# Side-chain replacements in a helical minibinder against a PGG domain-containing protein

## Target and site

The target was a PGG domain-containing protein from Oryzinae, the rice group of grasses; the chain used here may be only one domain of it. Its sequence includes ankyrin-type repeats, helical units that commonly serve as protein-binding surfaces.

Target sequence: MTSNGSTALHIVASHGHVELAALICESAPSLVATRNRCLDTPLHCAAKAGHGQVVACLLRAIEAAGREAAETTLQARNRTGVTALHEAVRHGRVEVVDLLMTTAPWLASVITDGGLSPLYMAVSHSVQMVRALLRPSQNGGPSPASAAGPEGRTALHVAAISRTKGMI

The binder was an 85-residue helical minibinder.

Starting binder sequence: SSELVEKVKKAKTYEEIFNILVEEANQFVEAVKEKGLEKALEEYKDEFSEEKLELIKEIIKAFGGNEEIVDLIAAIMAKVVIENQ

Computed backbone of the complex, before any changes:
């Protein structure tokens, strides 16, 4: 464990070491639920970095822990209040978003501590990111993506608008 | 109304800018419910980039004219104002 509380699985997830990640998940599967000092899970680290193969590996190990444990790990919020799906959206990791939406599409309805949906983040990024969150489920049903904007975030959006006013 | 950037330029306070964006977004969502997406978008084709028009089309395809999306549409409109610098 490093000085920031990262396990070996956090480190290999951040660096995209797929074979090592798979070995660690097989030998110490409980590490998928661990949180470092930033409250990141290994999934946060891989999602932020855009390592799709590591994400796929982590998702299999998370699902193997059972439904309730998997839901807890998948919806974990780090110190900035976001899930791994939010990190993937924020950093433009479309492959990771596709993987997460295939495995756990309900994550698109999870908001941050500040009320920010993944979709709300995505409109600031790209059409491709918005499409990834809005894809129909495997059964053809509508995406569960939430359109929620931040109720307590009005001051931040006014601040962004003030930069717009200065530029105009 | 298609004159979003001009409305924002006339605003004197941050509160006025926010109210303009939310009201424009709400009127747009109501227009989608009343006359459909294509007619609602006609007023914005000169101000909105193709990317922003595509964003709005994808959102309306997924949600229709649901009032839940007003803040999302307002956020897109805010970015249009920034981009028309």
């Amino acid at each position: 464990m490093t000085s920031n509380g990262s396990t070996a699985l956090h480190i290999v997830a951040s660096h995209g070491h797929v074979e090592l990640a798979a070995l660690i998940c097989e030998s110490a599967p409980s590490l998928v639920a661990t949180r470092n000092r930033c409250l990141d899970t290994p999934l946060h680290c891989a999602a932020k970095a855009g390592h799709g193969q590591v994400v796929a590996c982590l998702l299999r190990a998370i699902e193997a822990a059972g439904r309730e444990a998997a839901e807890t790990t998948l919806q974990a919020r780090n110190r900035t209040g976001v899930t791994a799906l939010h990190e993937a959206v924020r950093h433009g990791r479309v492959e990771v978003v596709d993987l997460l939406m295939t495995t756990a599409p309900w994550l698109a309805s999870v908001i941050t501590d500040g009320g920010l949906s993944p979709l709300y983040m995505a409109v600031s990024h790209s059409v491709q990111m918005v499409r990834a969150l809005l894809r129909p489920s495997q059964n053809g049903g509508p995406s569960p993506a939430s359109a929620a904007g931040p109720e307590g975030r009005t001051a931040l959006h006014v601040a962004a608008i003030s930069r717009t006013k200065g530029m105009i | 109304s298609s004159e979003l950037v001009e409305k924002v330029k006339k605003a004197k306070t941050y509160e006025e800018i926010f109210n303009i964006l939310v009201e424009e977004a709400n009127q747009f969502v109501e227009a989608v419910k009343e006359k459909g997406l294509e007619k609602a978008l006609e007023e914005y084709k000169d101000e909105f980039s193709e990317e922003k028009l595509e964003l709005i089309k994808e959102i309306i395809k997924a949600f229709g004219g649901n009032e839940e999306i007003v803040d999302l549409i307002a956020a897109i409109m805010a970015k249009v104002v920034i981009e028309n610098q």

The site had two neighboring parts. The first was a largely nonpolar helical surface containing the target's Leu119, Tyr120, Val123, Val127, Val130 and Leu134, with the positively charged Arg131 among them and a loop around Ala147 alongside. The second was a more mixed stretch near the target's C-terminal end, including Ser162, Thr164, Lys165 and Ile168. In the starting model, the binder's helices 4 and 5 covered the first part, while helix 2 and the chain's end reached the second.

Every structure here was modelled, and every effect on binding was predicted by scoring those modelled interfaces; nothing was measured. Each mutant was compared with the working design, meaning the best-ranked design up to that point.

## Arginine in place of Phe63

Phe63, on binder helix 4, packed against the target's Leu119, Leu134 and Ala147. The replacement exchanged an aromatic ring for a long, positively charged chain.

The Arg63 mutant was predicted to show essentially unchanged binding, and the working design was kept. Arg63 still packed on target Leu134, and its side chain hydrogen-bonded to the backbone of Ser143 and Ala145. Elsewhere, binder Ile82 gained packing on Ile161 while Gln85 lost Met167. The new polar contacts may have offset the lost nonpolar ones.

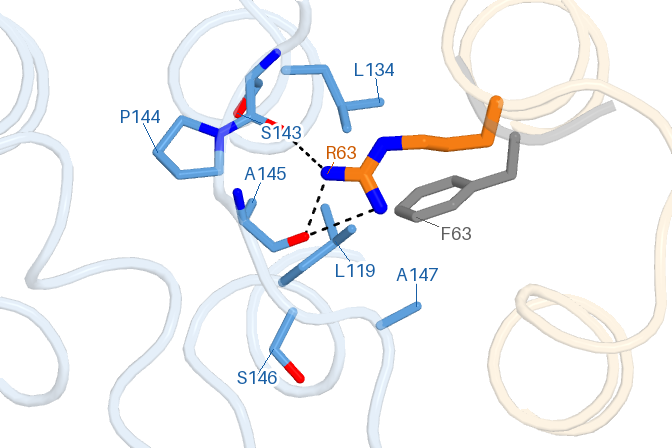
Arginine in place of binder Phe63, with the old side chain in gray, the new one in orange and target residues, including Leu119, Leu134, Ala145 and Ala147, in blue. Here and below, any dashes link polar atoms that lie close in one sampled model; the text goes by what most predictions agree on, which may be fewer bonds.

## Methionine in place of Ala11 and glutamine in place of Leu55

Ala11, in a binder loop, made a backbone hydrogen bond to the target's Lys165. Leu55, on helix 4, packed on the target's Val127 and Val130. This mutant changed both.

Against the target, the double mutant was predicted to perform worse than the working design, which stayed in place. Its modelled interface was too uncertain for contacts to be read. Glutamine's polar side chain would be expected to suit the two valines less well than leucine, but the pair does not show which replacement was responsible.

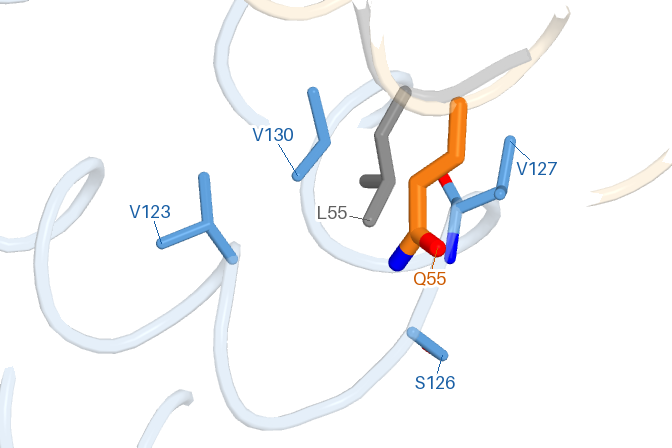
Glutamine in place of binder Leu55, laid onto the earlier design's pose, near target Val123, Ser126, Val127 and Val130.

## Tyrosine in place of Glu24 and phenylalanine in place of Val81

Glu24, on binder helix 2, had no steady contact with the target. Val81, on helix 5, packed on the target's Thr164. Both positions received aromatic side chains.

Binding was evaluated computationally for the pair, which was predicted to hurt it, so neither replacement was carried forward. The model gave no reliable placement for either new ring. Phenylalanine may have been too large for the space valine occupied beside Thr164, though the two effects cannot be separated.

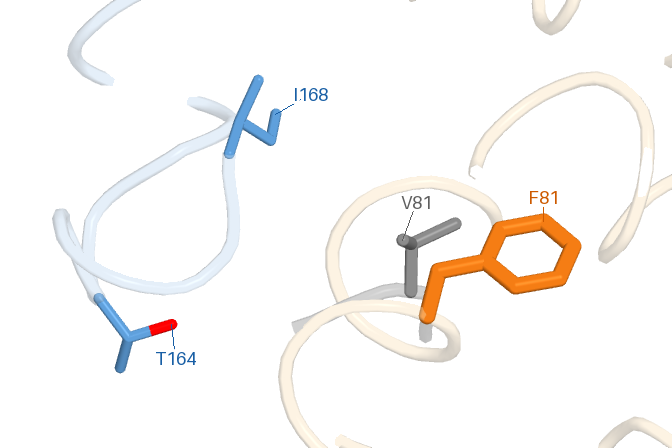
Phenylalanine in place of binder Val81, near target Thr164 and Ile168.

## Phenylalanine in place of Ile69

Ile69, on binder helix 5, made only a slight contact with the target's Ala147. Phenylalanine kept the position nonpolar but made it bulkier and aromatic.

Regarding the target, the Phe69 mutant was predicted to be a worse binder than the working design, which was retained. No dependable contacts could be assigned to the new side chain. Added bulk is a possible cause, but the slight original contact does little to explain the loss.

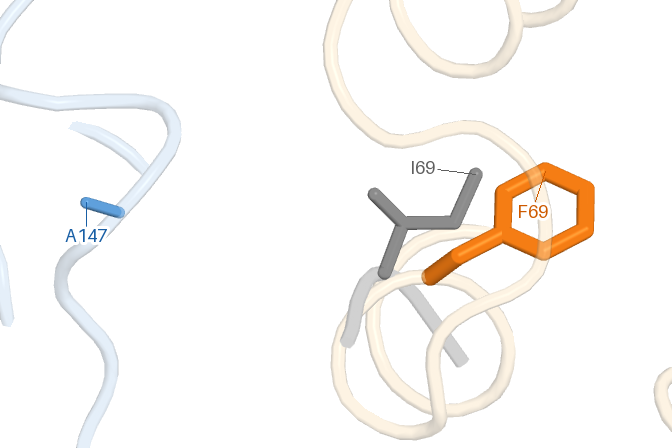
Phenylalanine in place of binder Ile69, near target Ala147.

## Serine in place of Ala11

The loop residue Ala11 was still present in the working design, with its backbone hydrogen bond to target Lys165. Serine added a small polar group.

Taken on its own, serine at position 11 was predicted to be roughly binding-neutral, and the working design did not change. The backbone hydrogen bond no longer appeared, and Ser11 made only a marginal contact with the target's Ile168. The bond to Lys165 may therefore have contributed little to the prediction.

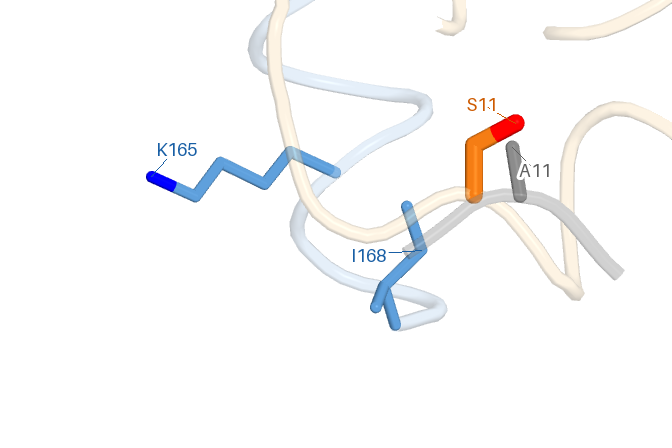
Serine in place of binder Ala11, near target Lys165 and Ile168.

## Serine in place of Leu55

Leu55 packed on the target's Val127 and Val130. Serine was both smaller and more polar.

What this replacement was predicted to do to binding was weaken it, and Leu55 was kept. The mutant's interface was not modelled clearly enough to list new contacts. The likely reason is that serine offers little nonpolar surface to the valines.

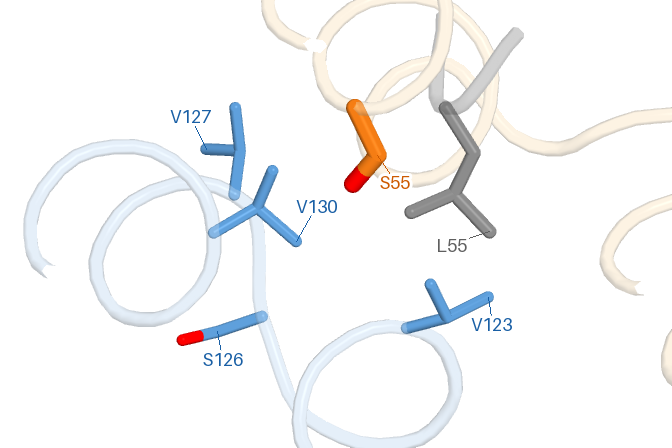
Serine in place of binder Leu55, near target Val123, Ser126, Val127 and Val130.

## Lysine in place of Leu55

At the same helix 4 position, leucine's contacts with target Val127 and Val130 were now set against a long side chain carrying a positive charge.

The Lys55 mutant was predicted to show poorer binding, so leucine remained in the working design. Once more, the new side chain could not be placed with assurance. A charged group is probably a poor match for this valine-rich patch, even on a chain long enough to span it.

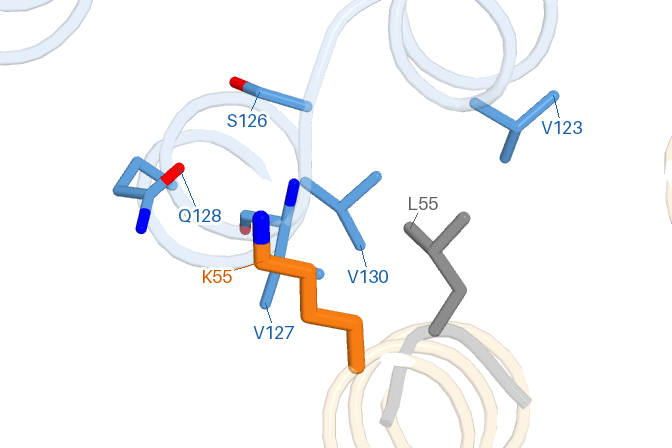
Lysine in place of binder Leu55, laid onto the earlier design's pose, near target Val123, Ser126, Val127, Gln128 and Val130.

## Glutamate in place of Phe63

Phe63 packed on the target's Leu119, Leu134 and Ala147. Glutamate put a negative charge at this position, where arginine had earlier put a positive one.

Against the target, the Glu63 mutant was predicted to perform worse than the working design, and Phe63 was kept. Its contacts could not be resolved. Glutamate probably lost phenylalanine's nonpolar packing without the compensating contacts modelled for the longer arginine.

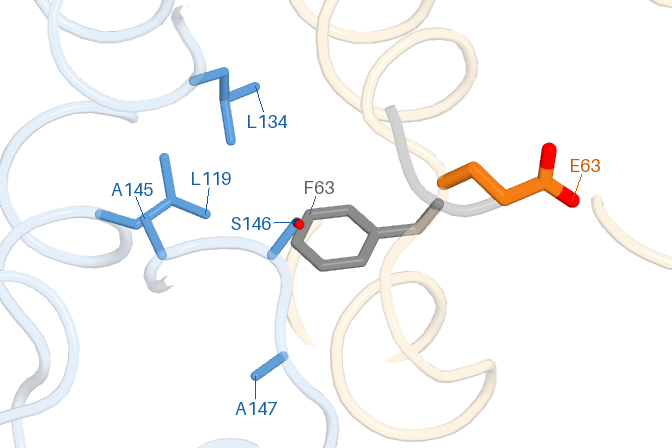
Glutamate in place of binder Phe63, near target Leu119, Leu134, Ala145, Ser146 and Ala147.

## Isoleucine in place of Leu55

Leu55 still packed on target Val127 and Val130. Isoleucine has the same size and nonpolar character, but branches closer to the backbone.

Binding was evaluated computationally for this replacement, which was predicted to help it by a large margin. Isoleucine was carried forward into the working design. Ile55 packed on the target's Val123, Ser126, Val127 and Val130. Nearby, binder Glu51 gained packing on Val127 and a side-chain hydrogen bond to its backbone, while Glu54 lost its packing on Val127. The changed branching probably let the side chain meet more of the valine patch.

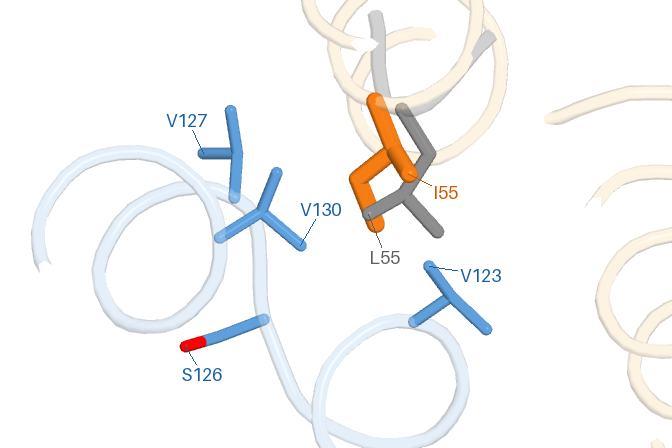
Isoleucine in place of binder Leu55, near target Val123, Ser126, Val127 and Val130.

## Leucine in place of Glu15 and serine in place of Glu58

Glu15, on binder helix 2, had no steady target contact. Glu58, on helix 4, packed on the target's Arg131 and formed a salt bridge with it. This mutant removed both negative charges.

Regarding the target, the double mutant was predicted to be a far worse binder than the working design, which was kept. No trustworthy interface emerged for it. Serine cannot form the salt bridge to Arg131, a plausible contributor, although the separate effect of leucine at position 15 is unknown.

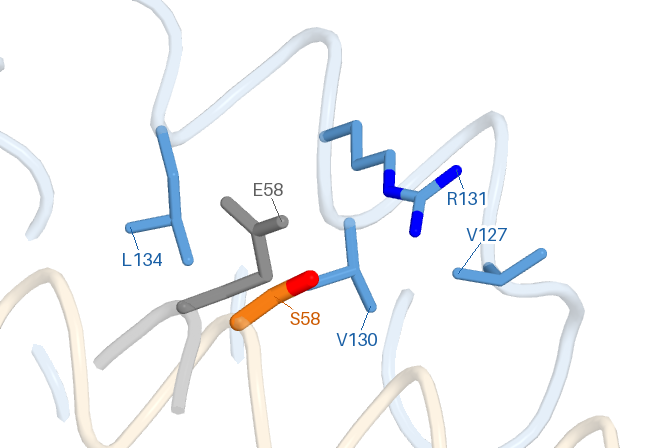
Serine in place of binder Glu58, near target Val127, Val130, Arg131 and Leu134.

## Isoleucine in place of Ala74

Ala74, on binder helix 5, had no steady contact with the target. Isoleucine made this position larger and more nonpolar.

Taken on its own, isoleucine at position 74 was predicted to favor binding, and it joined Ile55 in the working design. Ile74 itself still made no steady target contact. Elsewhere, binder Ile59 gained packing on target Val123, while Ile17 lost Ile168. These contacts do not clearly explain the gain.

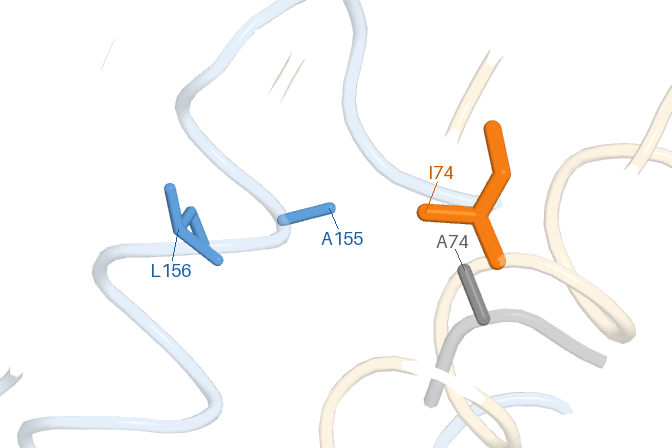
Isoleucine in place of binder Ala74, near target Ala155 and Leu156.

## Lysine in place of Leu72

Leu72, on binder helix 5, packed on four target residues: Leu119, Tyr120, Val123 and Ala147. Lysine introduced a positive charge there.

What this replacement was predicted to do to binding was weaken it severely, so Leu72 stayed. The modelled contacts of the mutant were not reliable. A charged side chain was probably ill suited to such nonpolar surroundings.

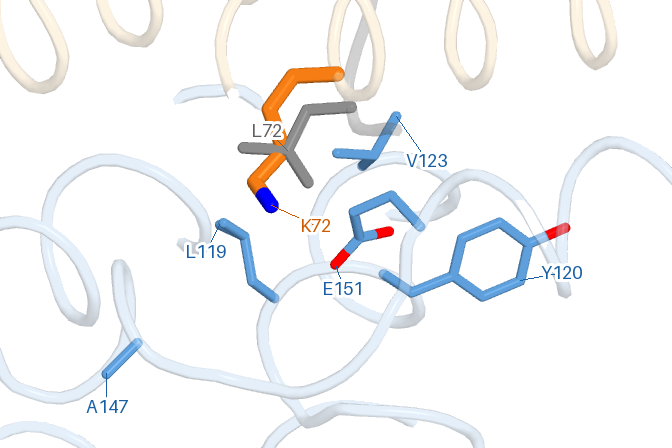
Lysine in place of binder Leu72, near target Leu119, Tyr120, Val123, Ala147 and Glu151.

## Glutamine in place of Glu58 and phenylalanine in place of Leu72

Glu58 held its salt bridge to target Arg131, and Leu72 its packing on Leu119, Tyr120, Val123 and Ala147. Glutamine removed the negative charge at the first position; phenylalanine kept the second nonpolar but made it aromatic.

The double mutant was predicted to show far poorer binding, and neither replacement was adopted. The model did not settle on a dependable interface. Loss of the charge pairing with Arg131 may have contributed, but the pair leaves the share of each replacement open.

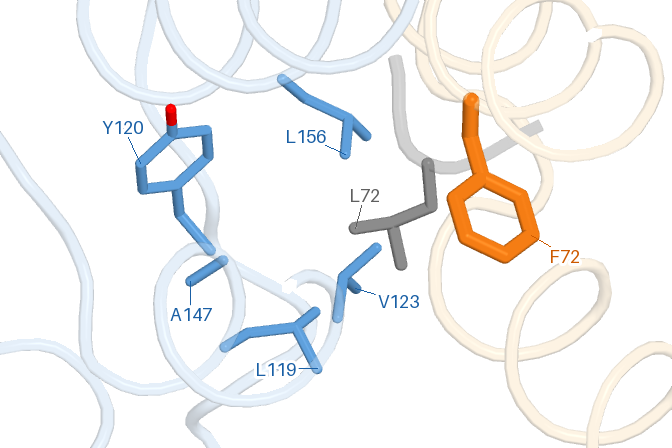
Phenylalanine in place of binder Leu72, near target Leu119, Tyr120, Val123, Ala147 and Leu156.

## Valine in place of Tyr14 and glutamate in place of Ile55

Tyr14, on binder helix 2, had no steady target contact in the working design, although it had packed on Ser162 in the starting one. Ile55 packed on the target's Val123, Ser126, Val127 and Val130. Valine shortened the first side chain, and glutamate put a charge at the second position.

Against the target, this mutant was predicted to perform far worse than the working design, which was unchanged. The position of neither new side chain could be trusted. A negative charge facing the valine patch is a likely contributor, though valine's part was not isolated.

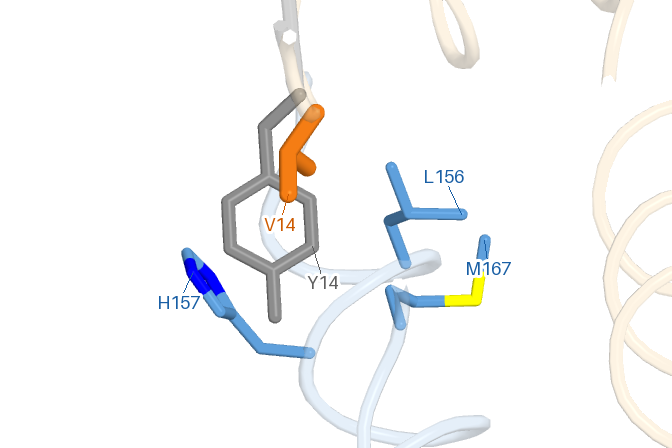
Valine in place of binder Tyr14, laid onto the earlier design's pose, near target Leu156, His157 and Met167.

## Glycine in place of Leu72 and glutamate in place of Ala75

On binder helix 5, Leu72 packed on target Leu119, Tyr120, Val123 and Ala147, and Ala75 packed on Tyr120. Glycine removed the first side chain, and glutamate added a larger, charged one at the second.

Binding was evaluated computationally for the pair, which was predicted to hurt it badly; the working design was kept. The resulting interface was left unresolved. Losing leucine's nonpolar surface probably mattered, but glutamate could also have contributed.

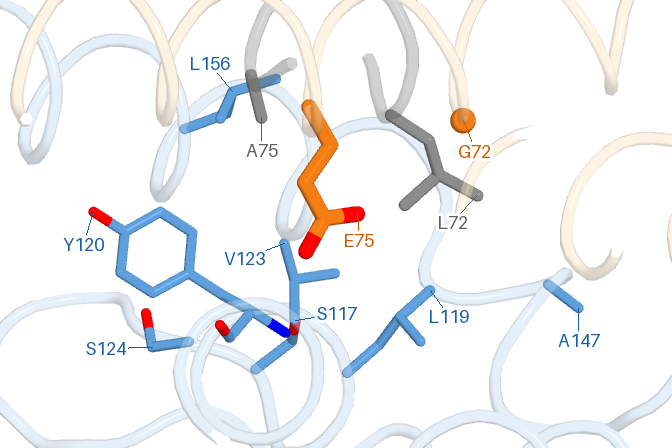
Glycine in place of binder Leu72 and glutamate in place of Ala75, near target Leu119, Tyr120, Val123 and Ala147.

## Methionine in place of Gln85

Gln85, at the end of the binder chain, packed on the target's Ile168. Methionine was similar in length but less polar.

Regarding the target, the Met85 mutant was predicted to be about as good a binder as the working design, which was not replaced. Met85 packed on target Thr164 and Lys165. Binder Lys9 gained a backbone hydrogen bond to Lys165, Tyr14 packed on Ala155 and Ile17 on Val158, while Phe18 lost Arg153. These added contacts brought no clear predicted gain, and the model does not show why.

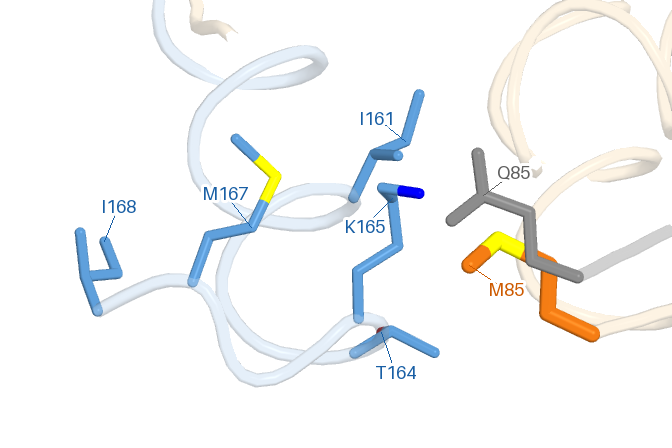
Methionine in place of binder Gln85, near target Ile161, Thr164, Lys165, Met167 and Ile168.

## Tyrosine in place of Asp71

Asp71, on binder helix 5, packed on the target's Gly149. Tyrosine replaced a small, negatively charged side chain with a large aromatic one.

Taken on its own, tyrosine at position 71 was predicted to disfavor binding strongly, and Asp71 was retained. No firm contacts could be read for the ring. Its size may have been difficult to accommodate beside the loop.

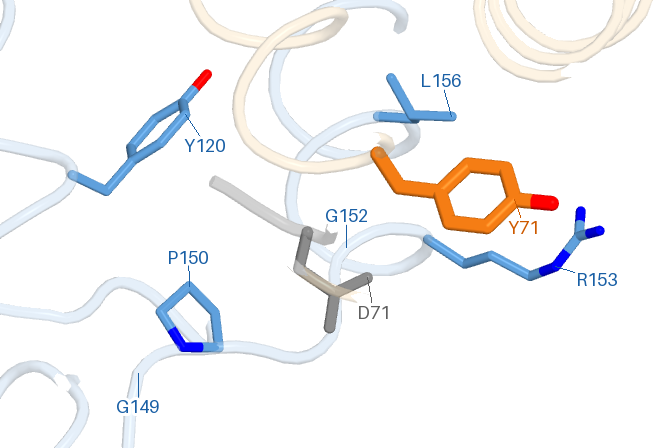
Tyrosine in place of binder Asp71, near target Tyr120, Gly149, Pro150, Gly152, Arg153 and Leu156.

## Valine in place of Ile17 and aspartate in place of Ala78

Neither Ile17, on binder helix 2, nor Ala78, on helix 5, had a steady target contact in the working design. Valine slightly shortened the first side chain; aspartate gave the second a negative charge.

What the pair was predicted to do to binding was strengthen it, and both replacements were carried forward. The modelled pose shifted. Asp78 formed a hydrogen bond to target Ser162 and a salt bridge with Arg163, whereas Val17 only grazed Arg163. Binder Tyr14 gained packing on Ala160 and Arg163, and Glu15 on Leu156, while Phe18 lost Arg153. The new charge pairing is a plausible source of the gain, but valine's contribution was not separated from it.

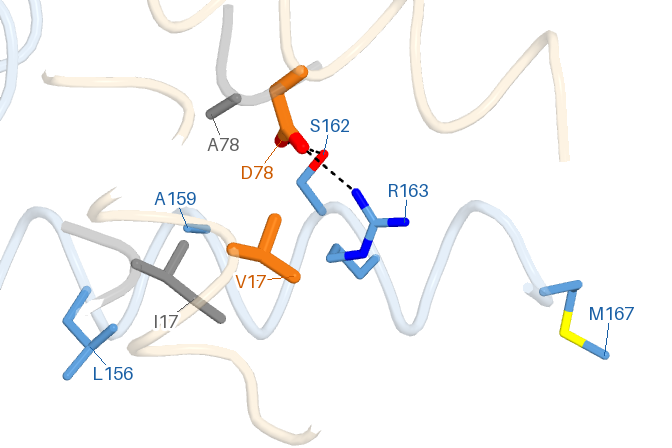
Valine in place of binder Ile17 and aspartate in place of Ala78, near target Leu156, Ala159, Ser162, Arg163 and Met167.

## The best-ranked design

The last working design was the best overall and was predicted to bind far better than the starting design. It carried valine at position 17, isoleucine at positions 55 and 74, and aspartate at position 78.

Best-ranked binder sequence: SSELVEKVKKAKTYEEVFNILVEEANQFVEAVKEKGLEKALEEYKDEFSEEKLEIIKEIIKAFGGNEEIVDLIIAIMDKVVIENQ

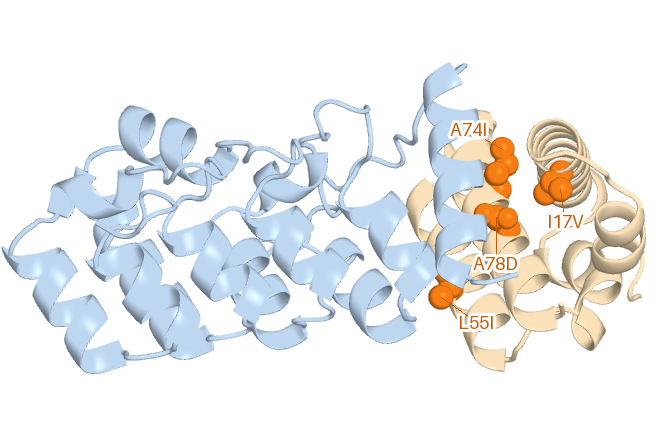
The whole modelled complex, with the target in pale blue, the binder in pale orange and the side chains that differ from the start shown as orange spheres.

## What this target wants from a binder

The predictions favored a nonpolar core flanked by negative charges. Position 55 called for a branched aliphatic side chain against target Val123, Val127 and Val130. Isoleucine was preferred to leucine; serine and lysine were unfavorable alone, as were glutamine and glutamate within pairs. Position 72 favored leucine against Leu119, Tyr120, Val123 and Ala147. Lysine was strongly unfavorable there, and the pairs containing phenylalanine or glycine also fared far worse.

At position 63, phenylalanine and arginine ranked about equally, while glutamate is best avoided. Glu54 and Glu58 were both modelled in salt bridges with target Arg131. Keeping Glu58 is sensible, though its replacements were tested only alongside others. Asp78 appeared to serve target Arg163 in the same way, with the caveat that it arrived together with Val17.

Large aromatics were unfavorable at positions 69 and 71, where isoleucine and aspartate were preferred. Isoleucine at position 74 was favored without a clear contact-based reason. Serine at position 11 and methionine at position 85 made little predicted difference, so those sites seem more tolerant. The paired tests leave the individual roles of positions 14, 15, 24, 75 and 81 unsettled.